# Shaping an antibody interface on a putative lipoic acid-binding regulatory protein

The target, a putative lipoic acid-binding regulatory protein from Nannocystis, or possibly one domain of it: MSGSTHRPDETRRAPAREAILAAHNFPGEYTIKAFGPADDEFRVAAVDLAHGVVGPARLVVSERRTRSGDRLCLTLTLHAEQVEEVEEVYARLYSLPAVLLIF

The starting antibody Fv: VH: QVQLVQSGAEVKKPGASVKVSCKASGYNFLAYYMHWVRQAPGQGLEWIGYIDPYYGDTYYNQKFKNRVTMTRDTSTSTAYMELSRLRSEDTAVYYCARDSVPHVPGGLGFDIWGQGTTLTVSS VL: DIQMTQSPSSLSASVGDRVTITCKASQSVKLNGINLLNWYQQKPGKAPKLLIYAADFLESGVPSRFSGSGSGTDFTLTISPVQAEDFATYYCQQGLRTPYTFGAGTKLELK

Computed backbone of the complex, before any changes:
């Protein structure tokens, strides 16, 4: 398929479904890093939307802040049952106006 | 335990080839790009290239493009780097290193490294 | 290619000192407000160890005496206070685009 070739470039996007399915077993863990401003509005919004997909029992969250206090990296570890949950978390994170990069 | 275990030291003559292996365990081999980096004695780190272990696609530093080949065996979770037409300047420790995030190369560095494979090229 | 220039090439310090190592990229390594600049520590005979990713985020398990700063092309690794186990060589690396080039290294030695 012409669209099956991935683009490993500087533009960070959600991985293609076939790449996720080939490389991950479901149920299983999947980790996403989301970068944004170091404020409670961004942090709470990002965590809440991930909880809305997998629920709080299936999400582990950790965070790192810059020493300057201007940037936040959230590490979201999903205990996903299906690839659709991973895709939905990516989609919701990209919908946040404040998100800077997602890996 | 996440780890990368490389093949043992090699001694080669100029003009020969070497193939170094890097066996991954403890994580999903197909999910993370694999990089190769070398370090000549007393020198800094030099990036050689990467392989996408799922698609098999590669990108090589132009310095090595005509002499390096990166492959993988998905059934054994093993990456390989072959360097041909060896010269004495290729004497170095060769490392495999895993990308720190899945499905995208570069960006946030390499979080897991093999122990290194010493290559000596001498007459 | 993006060239990475580190300075100094070596420096001497005592335990307890504050040391600063710089890294300059020939062009910006910023993507969408995030600086794709990483720092590694390497001890003799060992593989490099990732310390800092994206300029100033500490890798898990790395002590808080390590910090990164800078933006665009100019970056700094700071160690304060220096401990005995910190005498090593430090490398910066840009993660923006291939080839993912490293700086030449800065050797931190006991004074």
């Amino acid at each position: 398929m012409s669209g099956s070739t991935h683009r490993p470039d500087e533009t960070r996007r959600a991985p293609a479904r076939e790449a996720i399915l080939a490389a991950h077993n479901f149920p299983g863990e999947y980790t996403i890093k989301a970068f944004g401003p170091a404020d409670d509005e961004f942090r709470v919004a990002a965590v809440d939307l991930a909880h809305g997909v997998v629920g709080p029992a299936r999400l582990v969250v950790s965070e790192r802040r810059t020493r300057s206090g201007d940037r936040l990296c959230l590490t979201l570890t999903l205990h996903a049952e299906q690839v659709e949950e991973v895709e939905e978390v990516y989609a919701r994170l990209y919908s946040l106006p404040a998100v800077l990069l997602i890996f | 335990q996440v780890q990368l275990v490389q093949s043992g030291a090699e001694v080669k003559k100029p003009g020969a080839s070497v193939k170094v292996s890097c066996k991954a365990s403890g994580y999903n081999f197909l999910a993370y790009y694999m990089h190769w980096v070398r370090q000549a004695p007393g020198q800094g780190l030099e990036w050689i290239g990467y392989i996408d272990p799922y698609y098999g696609d590669t990108y090589y530093n132009q310095k090595f493009k005509n002499r390096v080949t990166m492959t993988r065996d998905t059934s054994t979770s093993t990456a390989y780097m072959e360097l041909s037409r060896l010269r004495s300047e290729d004497t170095a420790v060769y490392y495999c290193a895993r990308d720190s995030v899945p499905h995208v190369p570069g960006g946030l560095g390499f979080d897991i490294w093999g122990q290194g494979t010493t290559l000596t090229v001498s007459s | 290619d993006i060239q990475m220039t580190q300075s100094p090439s070596s420096l001497s310090a005592s335990v307890g000192d504050r040391v600063t190592i710089t890294c300059k990229a020939s062009q910006s390594v910023k993507l969408n407000g995030i600086n794709l600049l990483n720092w590694y520590q390497q001890k003799p005979g060992k593989a490099p160890k990732l310390l800092i990713y994206a300029a100033d985020f500490l890798e898990s398990g790395v002590p808080s005496r390590f910090s990164g700063s800078g933006s665009g092309t100019d970056f700094t690794l700071t160690i304060s206070p220096v401990q005995a186990e910190d005498f090593a060589t430090y490398y910066c690396q840009q993660g923006l685009r291939t080839p993912y080039t490293f700086g030449a290294g800065t050797k931190l030695e006991l004074k």

H: and L: mark the heavy and light chains, and target residues carry no prefix. Numbering runs sequentially along each chain, not by an antibody scheme.

At the start, the heavy chain met a helix bearing Ala19, Ala22 and Ala23 and reached the target's N-terminal loop. The light chain lay along the stretch from Arg64 to Cys73. Both chains touched a hydrophobic strand surface formed by Phe35, Leu100, Leu101 and Phe103.

All structures and binding effects here were predicted by computer, not measured at the bench. Each variant was built on, and compared with, the best design up to that point, called the working design.

## The helix edge and the strand surface

Mutating H:asparagine 28 to threonine, in CDR-H1, left predicted binding essentially unchanged. Asparagine had rested against Ala23 and hydrogen-bonded to its backbone. Threonine kept only the packing, suggesting that the bond was worth little. The mutation was not kept.

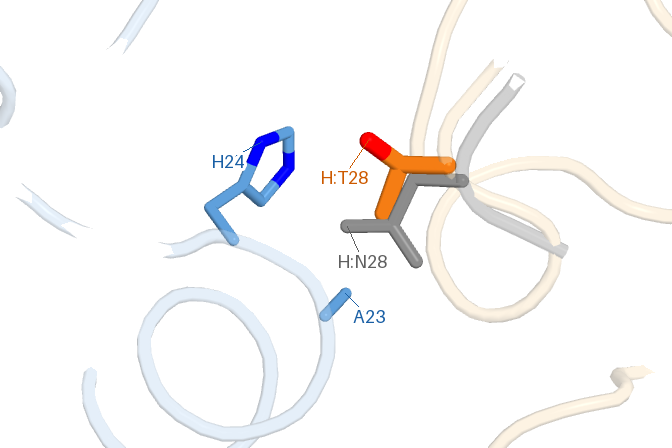
H:asparagine 28 to threonine beside Ala23 and His24, with the old side chain gray, the new one orange and target residues blue. The close-ups each come from a single predicted structure, whose polar contacts are dashed; only those that persist from model to model count as bonds in the text.

Two CDR-L1 mutations, L:asparagine 32 to valine and L:isoleucine 34 to tryptophan, sharply reduced predicted binding. Both original residues had touched Leu101, and L:Ile34 also met Phe35, Arg71 and Leu100. Tryptophan may have been too bulky, but the variant could not be placed reliably, so the cause remained open.

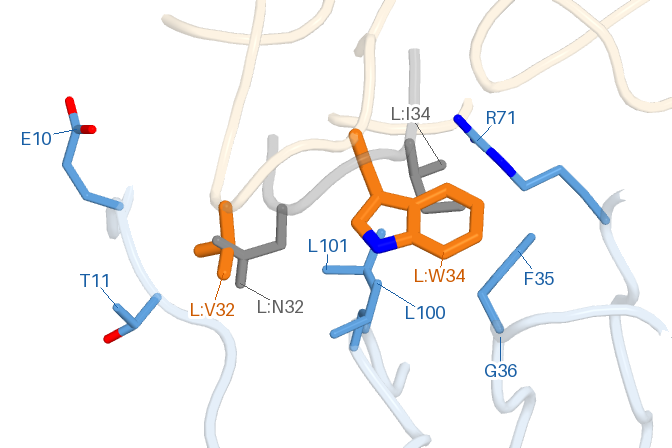
L:asparagine 32 to valine and L:isoleucine 34 to tryptophan, near Phe35, Arg71, Leu100 and Leu101.

## CDR-H3 and CDR-L3

Predicted binding improved with H:proline 102 to arginine in CDR-H3 and L:threonine 98 to serine in CDR-L3. Proline had only grazed Thr31, whereas the longer arginine lay against His24 and Tyr30. Threonine had lacked a steady partner, while serine hydrogen-bonded to Asp9 through both backbone and side chain. Either mutation could have supplied the gain, and both entered the working design.

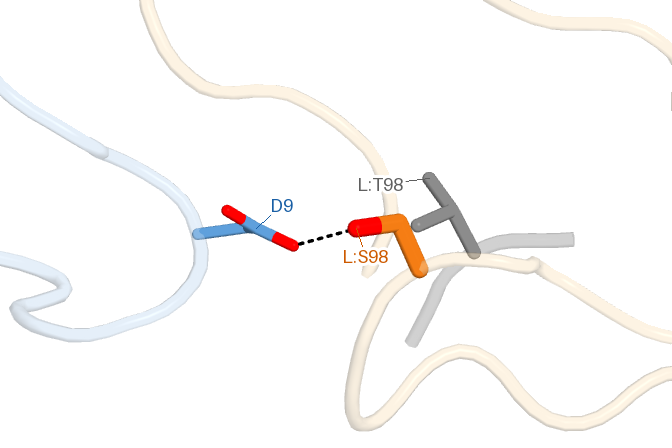
L:threonine 98 to serine, next to Asp9.

In the same loops, H:histidine 103 to glycine with L:arginine 97 to serine greatly reduced predicted binding. Histidine had contacted Pro15, Ala19 and Tyr30 and hydrogen-bonded to His24, while arginine had merely brushed Asp9 and Arg12. Neither replacement held a steady contact, and the antibody shifted on the target. Removing the well-engaged histidine side chain seemed the likelier cause.

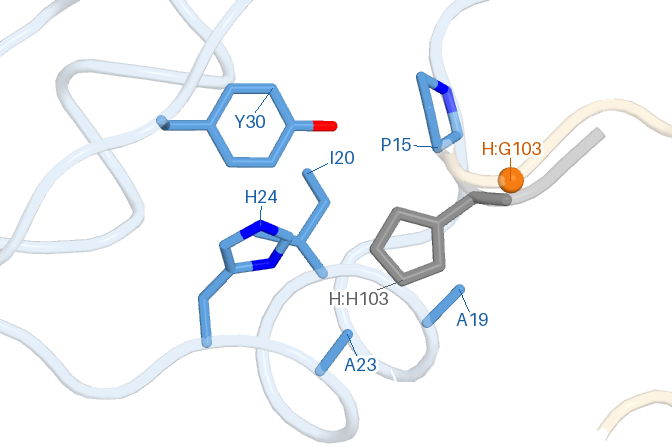
H:histidine 103 to glycine, among Pro15, Ala19, His24 and Tyr30.

## Around Leu101 and Phe103

On its own, L:isoleucine 34 to alanine reduced predicted binding by a wide margin. Alanine still reached Leu101 but lost Phe35, Arg71 and Leu100, and some heavy-chain packing disappeared too. A methyl group apparently could not fill the space that the branched isoleucine had occupied.

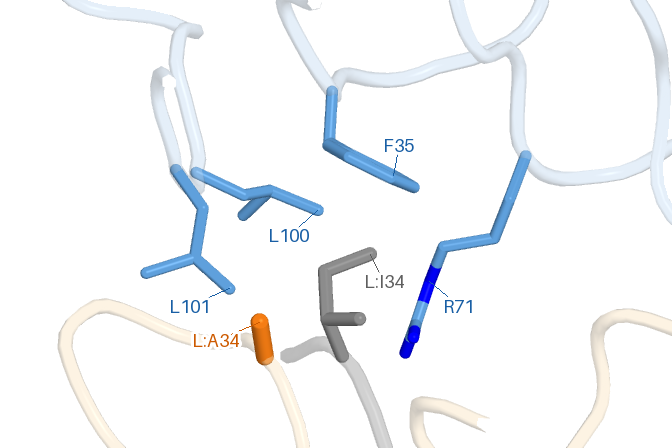
L:isoleucine 34 to alanine, with Phe35, Arg71, Leu100 and Leu101.

Combining H:valine 101 to alanine in CDR-H3 with L:leucine 36 to phenylalanine in CDR-L1 also strongly reduced predicted binding. Valine had rested on Phe103, and leucine had sat at the fringe of Arg12, Leu101 and Phe103. Lost packing and crowding by the new ring were both plausible, but no dependable structure emerged to distinguish them.

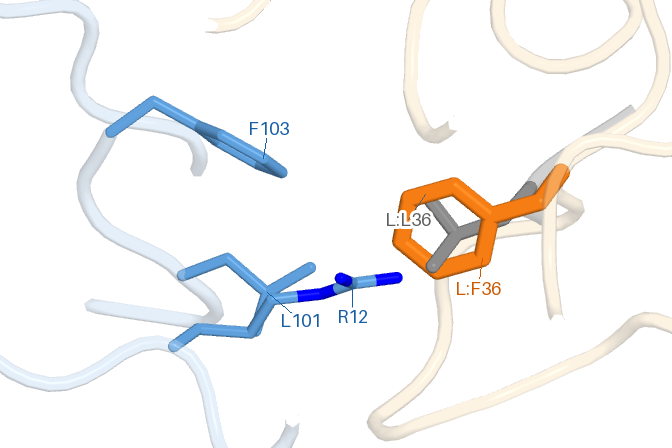
L:leucine 36 to phenylalanine, near Arg12, Leu101 and Phe103.

The variant carrying H:asparagine 28 to serine and, in CDR-L1, L:leucine 31 to glutamate improved predicted binding. Serine preserved the hydrogen bond to the Ala23 backbone but gave up the packing. Glutamate retained leucine's contact with Leu101 and added a salt bridge to Arg12, a sensible match where a nonpolar patch borders a positive charge. H:Tyr55 also gained a hydrogen bond to Glu18, so the salt bridge was only one candidate explanation. Both mutations were carried forward.

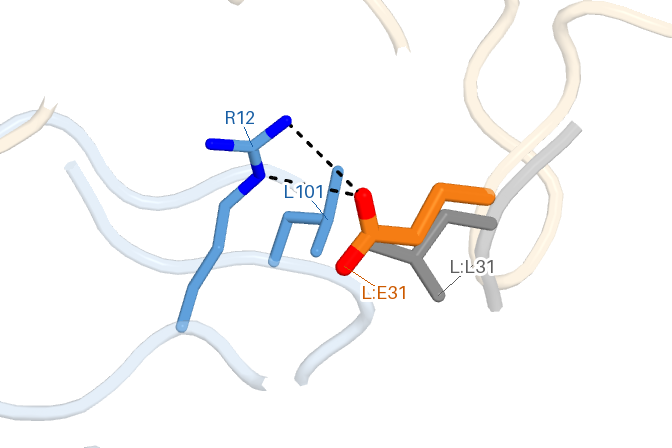
L:leucine 31 to glutamate, with Arg12 and Leu101.

Predicted binding was heavily reduced by H:leucine 108 to tryptophan, in CDR-H3, together with L:serine 98 to asparagine. Leucine had packed against Phe35 and Phe103, and serine had bonded to Asp9. Both replacements were larger and may not have fitted, although the modelled complex was too uncertain to show this.

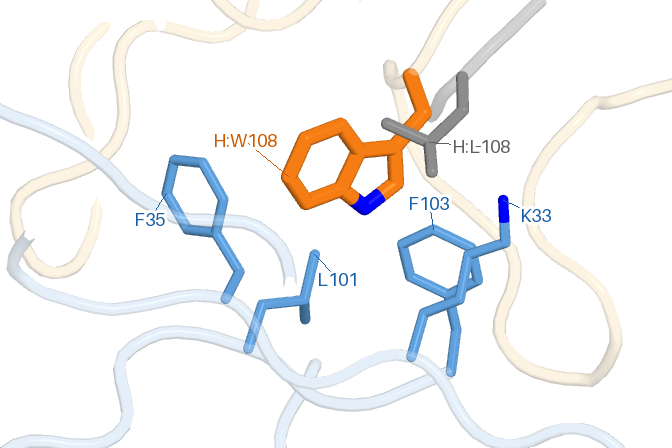
H:leucine 108 to tryptophan, near Lys33, Phe35, Leu101 and Phe103.

## CDR-H3 between helix and strands

Changing H:histidine 103 to tyrosine and H:leucine 108 to threonine greatly reduced predicted binding. Tyrosine maintained the contacts with Pro15 and Ala19 and the hydrogen bond to His24, and also reached Tyr30. The smaller, more polar threonine scarcely met Phe35 and Phe103. This pointed toward lost hydrophobic packing at H:108, without clearing the tyrosine.

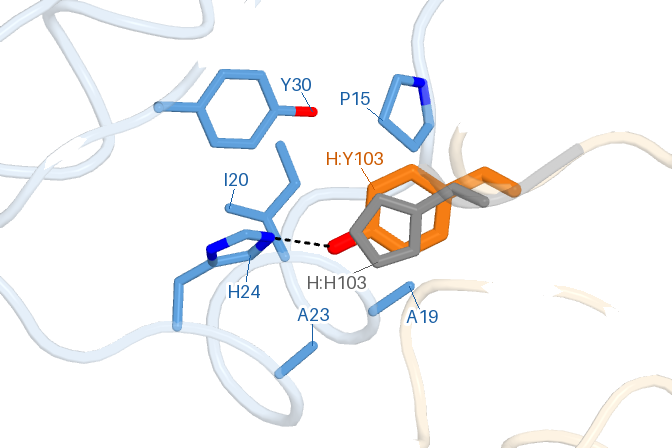
H:histidine 103 to tyrosine, among Pro15, Ala19, His24 and Tyr30.

With H:histidine 103 to methionine and, in CDR-L3, L:leucine 96 to glutamate, predicted binding was about unchanged. Methionine lost the His24 bond but covered Pro15, Ala19 and Ile20, suggesting that nonpolar bulk could serve here. The backbone bond from L:96 to Arg12 disappeared, as did those from L:Ser98 to Asp9, while H:Tyr50 gained one to Glu10. Gains and losses may have balanced, and the working design stayed as it was.

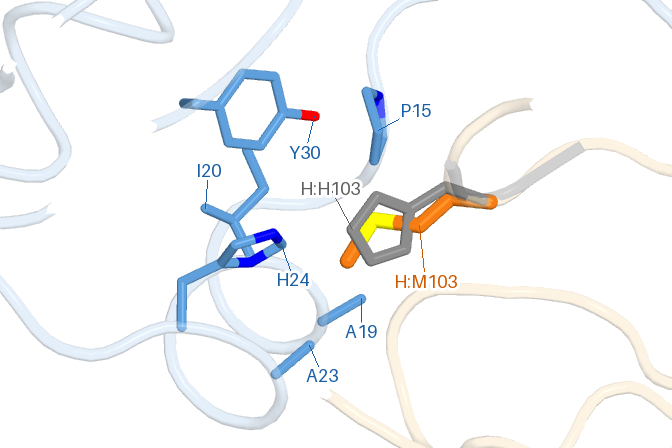
H:histidine 103 to methionine, with Pro15, Ala19, Ile20 and His24.

The single mutation H:valine 101 to arginine severely reduced predicted binding. Arginine still touched Phe103, but it also pressed against Arg12, bringing two positive charges together. Repulsion was the likely cost, and preserving the packing contact was not enough to offset it.

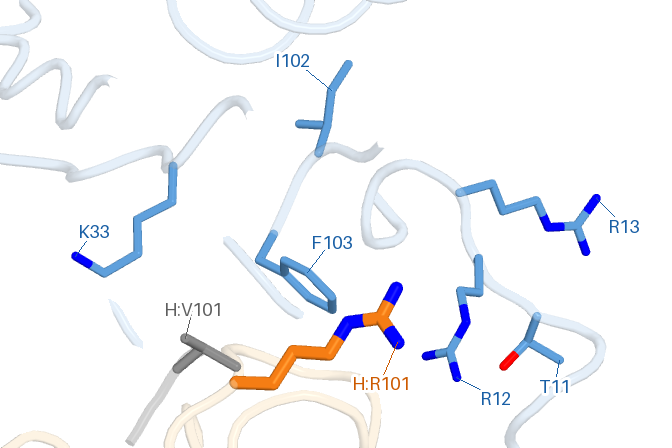
H:valine 101 to arginine, near Arg12, Lys33 and Phe103.

Returning H:arginine 102 to proline while changing L:glutamate 31 to lysine left predicted binding roughly unchanged. Proline lost arginine's hydrogen bond and packing with His24 and only skimmed Tyr30 and Thr31. Lysine kept the Leu101 contact without the Arg12 salt bridge. The contacts did not explain why these losses cost so little, which cautioned against calling either original side chain essential. Neither mutation was adopted.

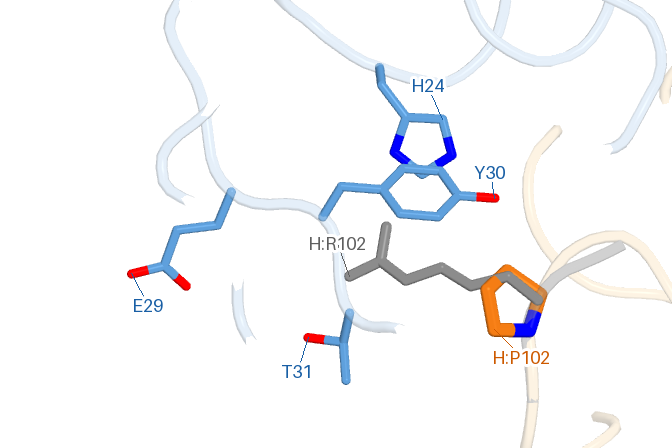
H:arginine 102 to proline, beside His24, Tyr30 and Thr31.

## The N-terminal loop and its neighbours

Pairing L:asparagine 32 to tyrosine with L:arginine 97 to lysine sharply reduced predicted binding. In the working design, asparagine had hydrogen-bonded to the Leu100 backbone and packed against Leu100 and Leu101. Tyrosine retained only Leu101, and lysine lost arginine's faint contact with Asp9. The antibody shifted, gaining interactions with Arg7 while H:His103 left Ala19 and His24. The large ring may have unseated CDR-L1, though its effect was not isolated.

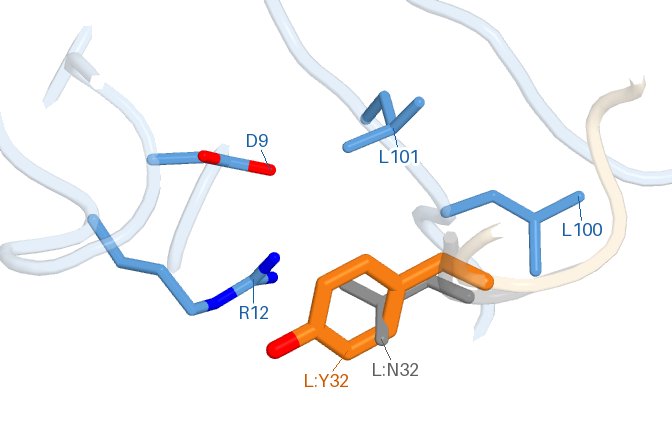
L:asparagine 32 to tyrosine, with Asp9, Arg12, Leu100 and Leu101.

Predicted binding was also much reduced by L:asparagine 32 to proline with L:serine 98 to arginine. Proline, which cannot donate a hydrogen bond, made only glancing contact with Leu100. Arginine exchanged serine's bonds to Asp9 for a salt bridge to Glu10, and L:Gly95 lost its backbone bond to Arg12. The new charge pair evidently did not compensate for the disruption.

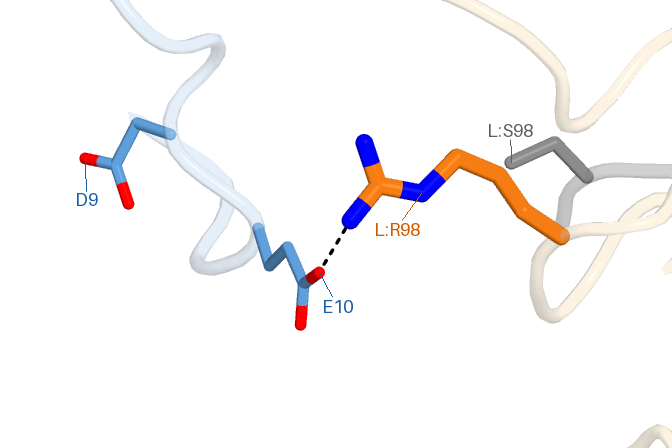
L:serine 98 to arginine, beside Asp9 and Glu10.

Mutating H:valine 104 to threonine, in CDR-H3, improved predicted binding. Threonine has nearly valine's shape, with a hydroxyl replacing one methyl group, and it traded packing on Phe103 for a hydrogen bond to Arg12. Nearby contacts rearranged: H:Tyr50 bonded to Glu10, H:Pro105 moved from Pro8 to Glu10, and L:Ser98 released Asp9. A neutral polar group seemed well suited to the neighbourhood of Arg12, and the mutation joined the working design.

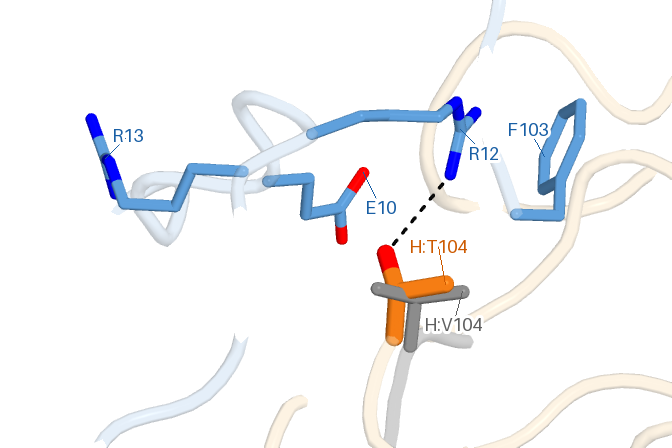
H:valine 104 to threonine, with Glu10, Arg12 and Phe103.

Together, L:glutamate 31 to arginine and, in CDR-L2, L:glutamate 59 to phenylalanine strongly reduced predicted binding. Arginine lost the Arg12 salt bridge and hardly reached Glu10 or Leu101, while phenylalanine lost a marginal contact with Arg64. The bonds from H:Thr104 to Arg12 and H:Tyr50 to Glu10 also vanished. Lysine had been tolerated at L:31 earlier, so charge reversal alone was an incomplete explanation. Weaker Leu101 packing, the disturbed bonds or the second mutation may have contributed.

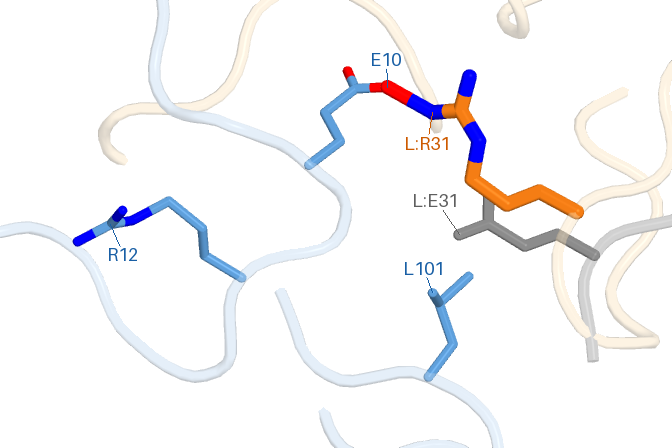
L:glutamate 31 to arginine, near Glu10, Arg12 and Leu101.

## The whole interface

The best design overall: VH: QVQLVQSGAEVKKPGASVKVSCKASGYSFLAYYMHWVRQAPGQGLEWIGYIDPYYGDTYYNQKFKNRVTMTRDTSTSTAYMELSRLRSEDTAVYYCARDSVRHTPGGLGFDIWGQGTTLTVSS VL: DIQMTQSPSSLSASVGDRVTITCKASQSVKENGINLLNWYQQKPGKAPKLLIYAADFLESGVPSRFSGSGSGTDFTLTISPVQAEDFATYYCQQGLRSPYTFGAGTKLELK

It carried H:asparagine 28 to serine, H:proline 102 to arginine, H:valine 104 to threonine, L:leucine 31 to glutamate and L:threonine 98 to serine. Predicted binding was greatly improved over the start, and the interface was modelled with confidence.

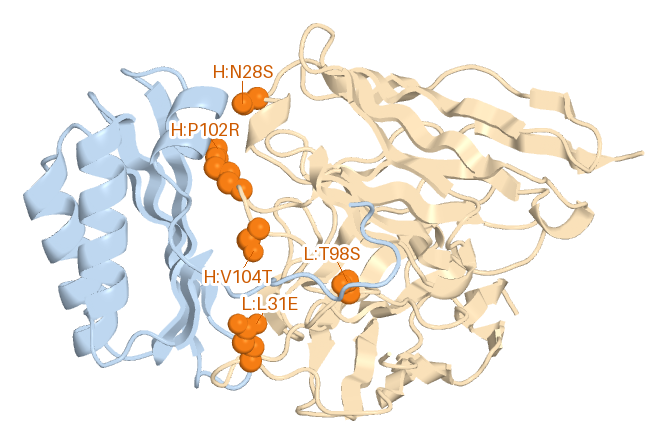
The final complex, with the target pale blue, the antibody pale orange and side chains that differ from the start as orange spheres.

The predictions favored medium-sized aliphatic side chains on the strand surface: L:Ile34 against Phe35, Leu100 and Leu101, H:Leu108 against Phe35 and Phe103, and H:Val101 against Phe103. They also favored keeping L:Asn32 beside the Leu100 backbone, although it was only changed in pairs. At the helix, H:103 appeared to need enough bulk to cover Pro15 and Ala19, which histidine or methionine supplied. L:Phe57 packed broadly against Phe35 and the strands around Arg64 and Arg71, but was never varied.

Near the charged N-terminal loop, the predictions favored small hydroxyl-bearing residues, most clearly H:Thr104, the only gain traced to a single mutation. Support was less direct for L:Ser98, for H:Arg102 near His24, and for L:Glu31, which touched both Leu101 and Arg12. The changes to avoid were shrinking L:Ile34 and placing a positive charge at H:101 beside Arg12. Paired mutations also argued against large rings at L:32, L:34, L:36 and H:108, and against stripping packing from H:103 or H:108.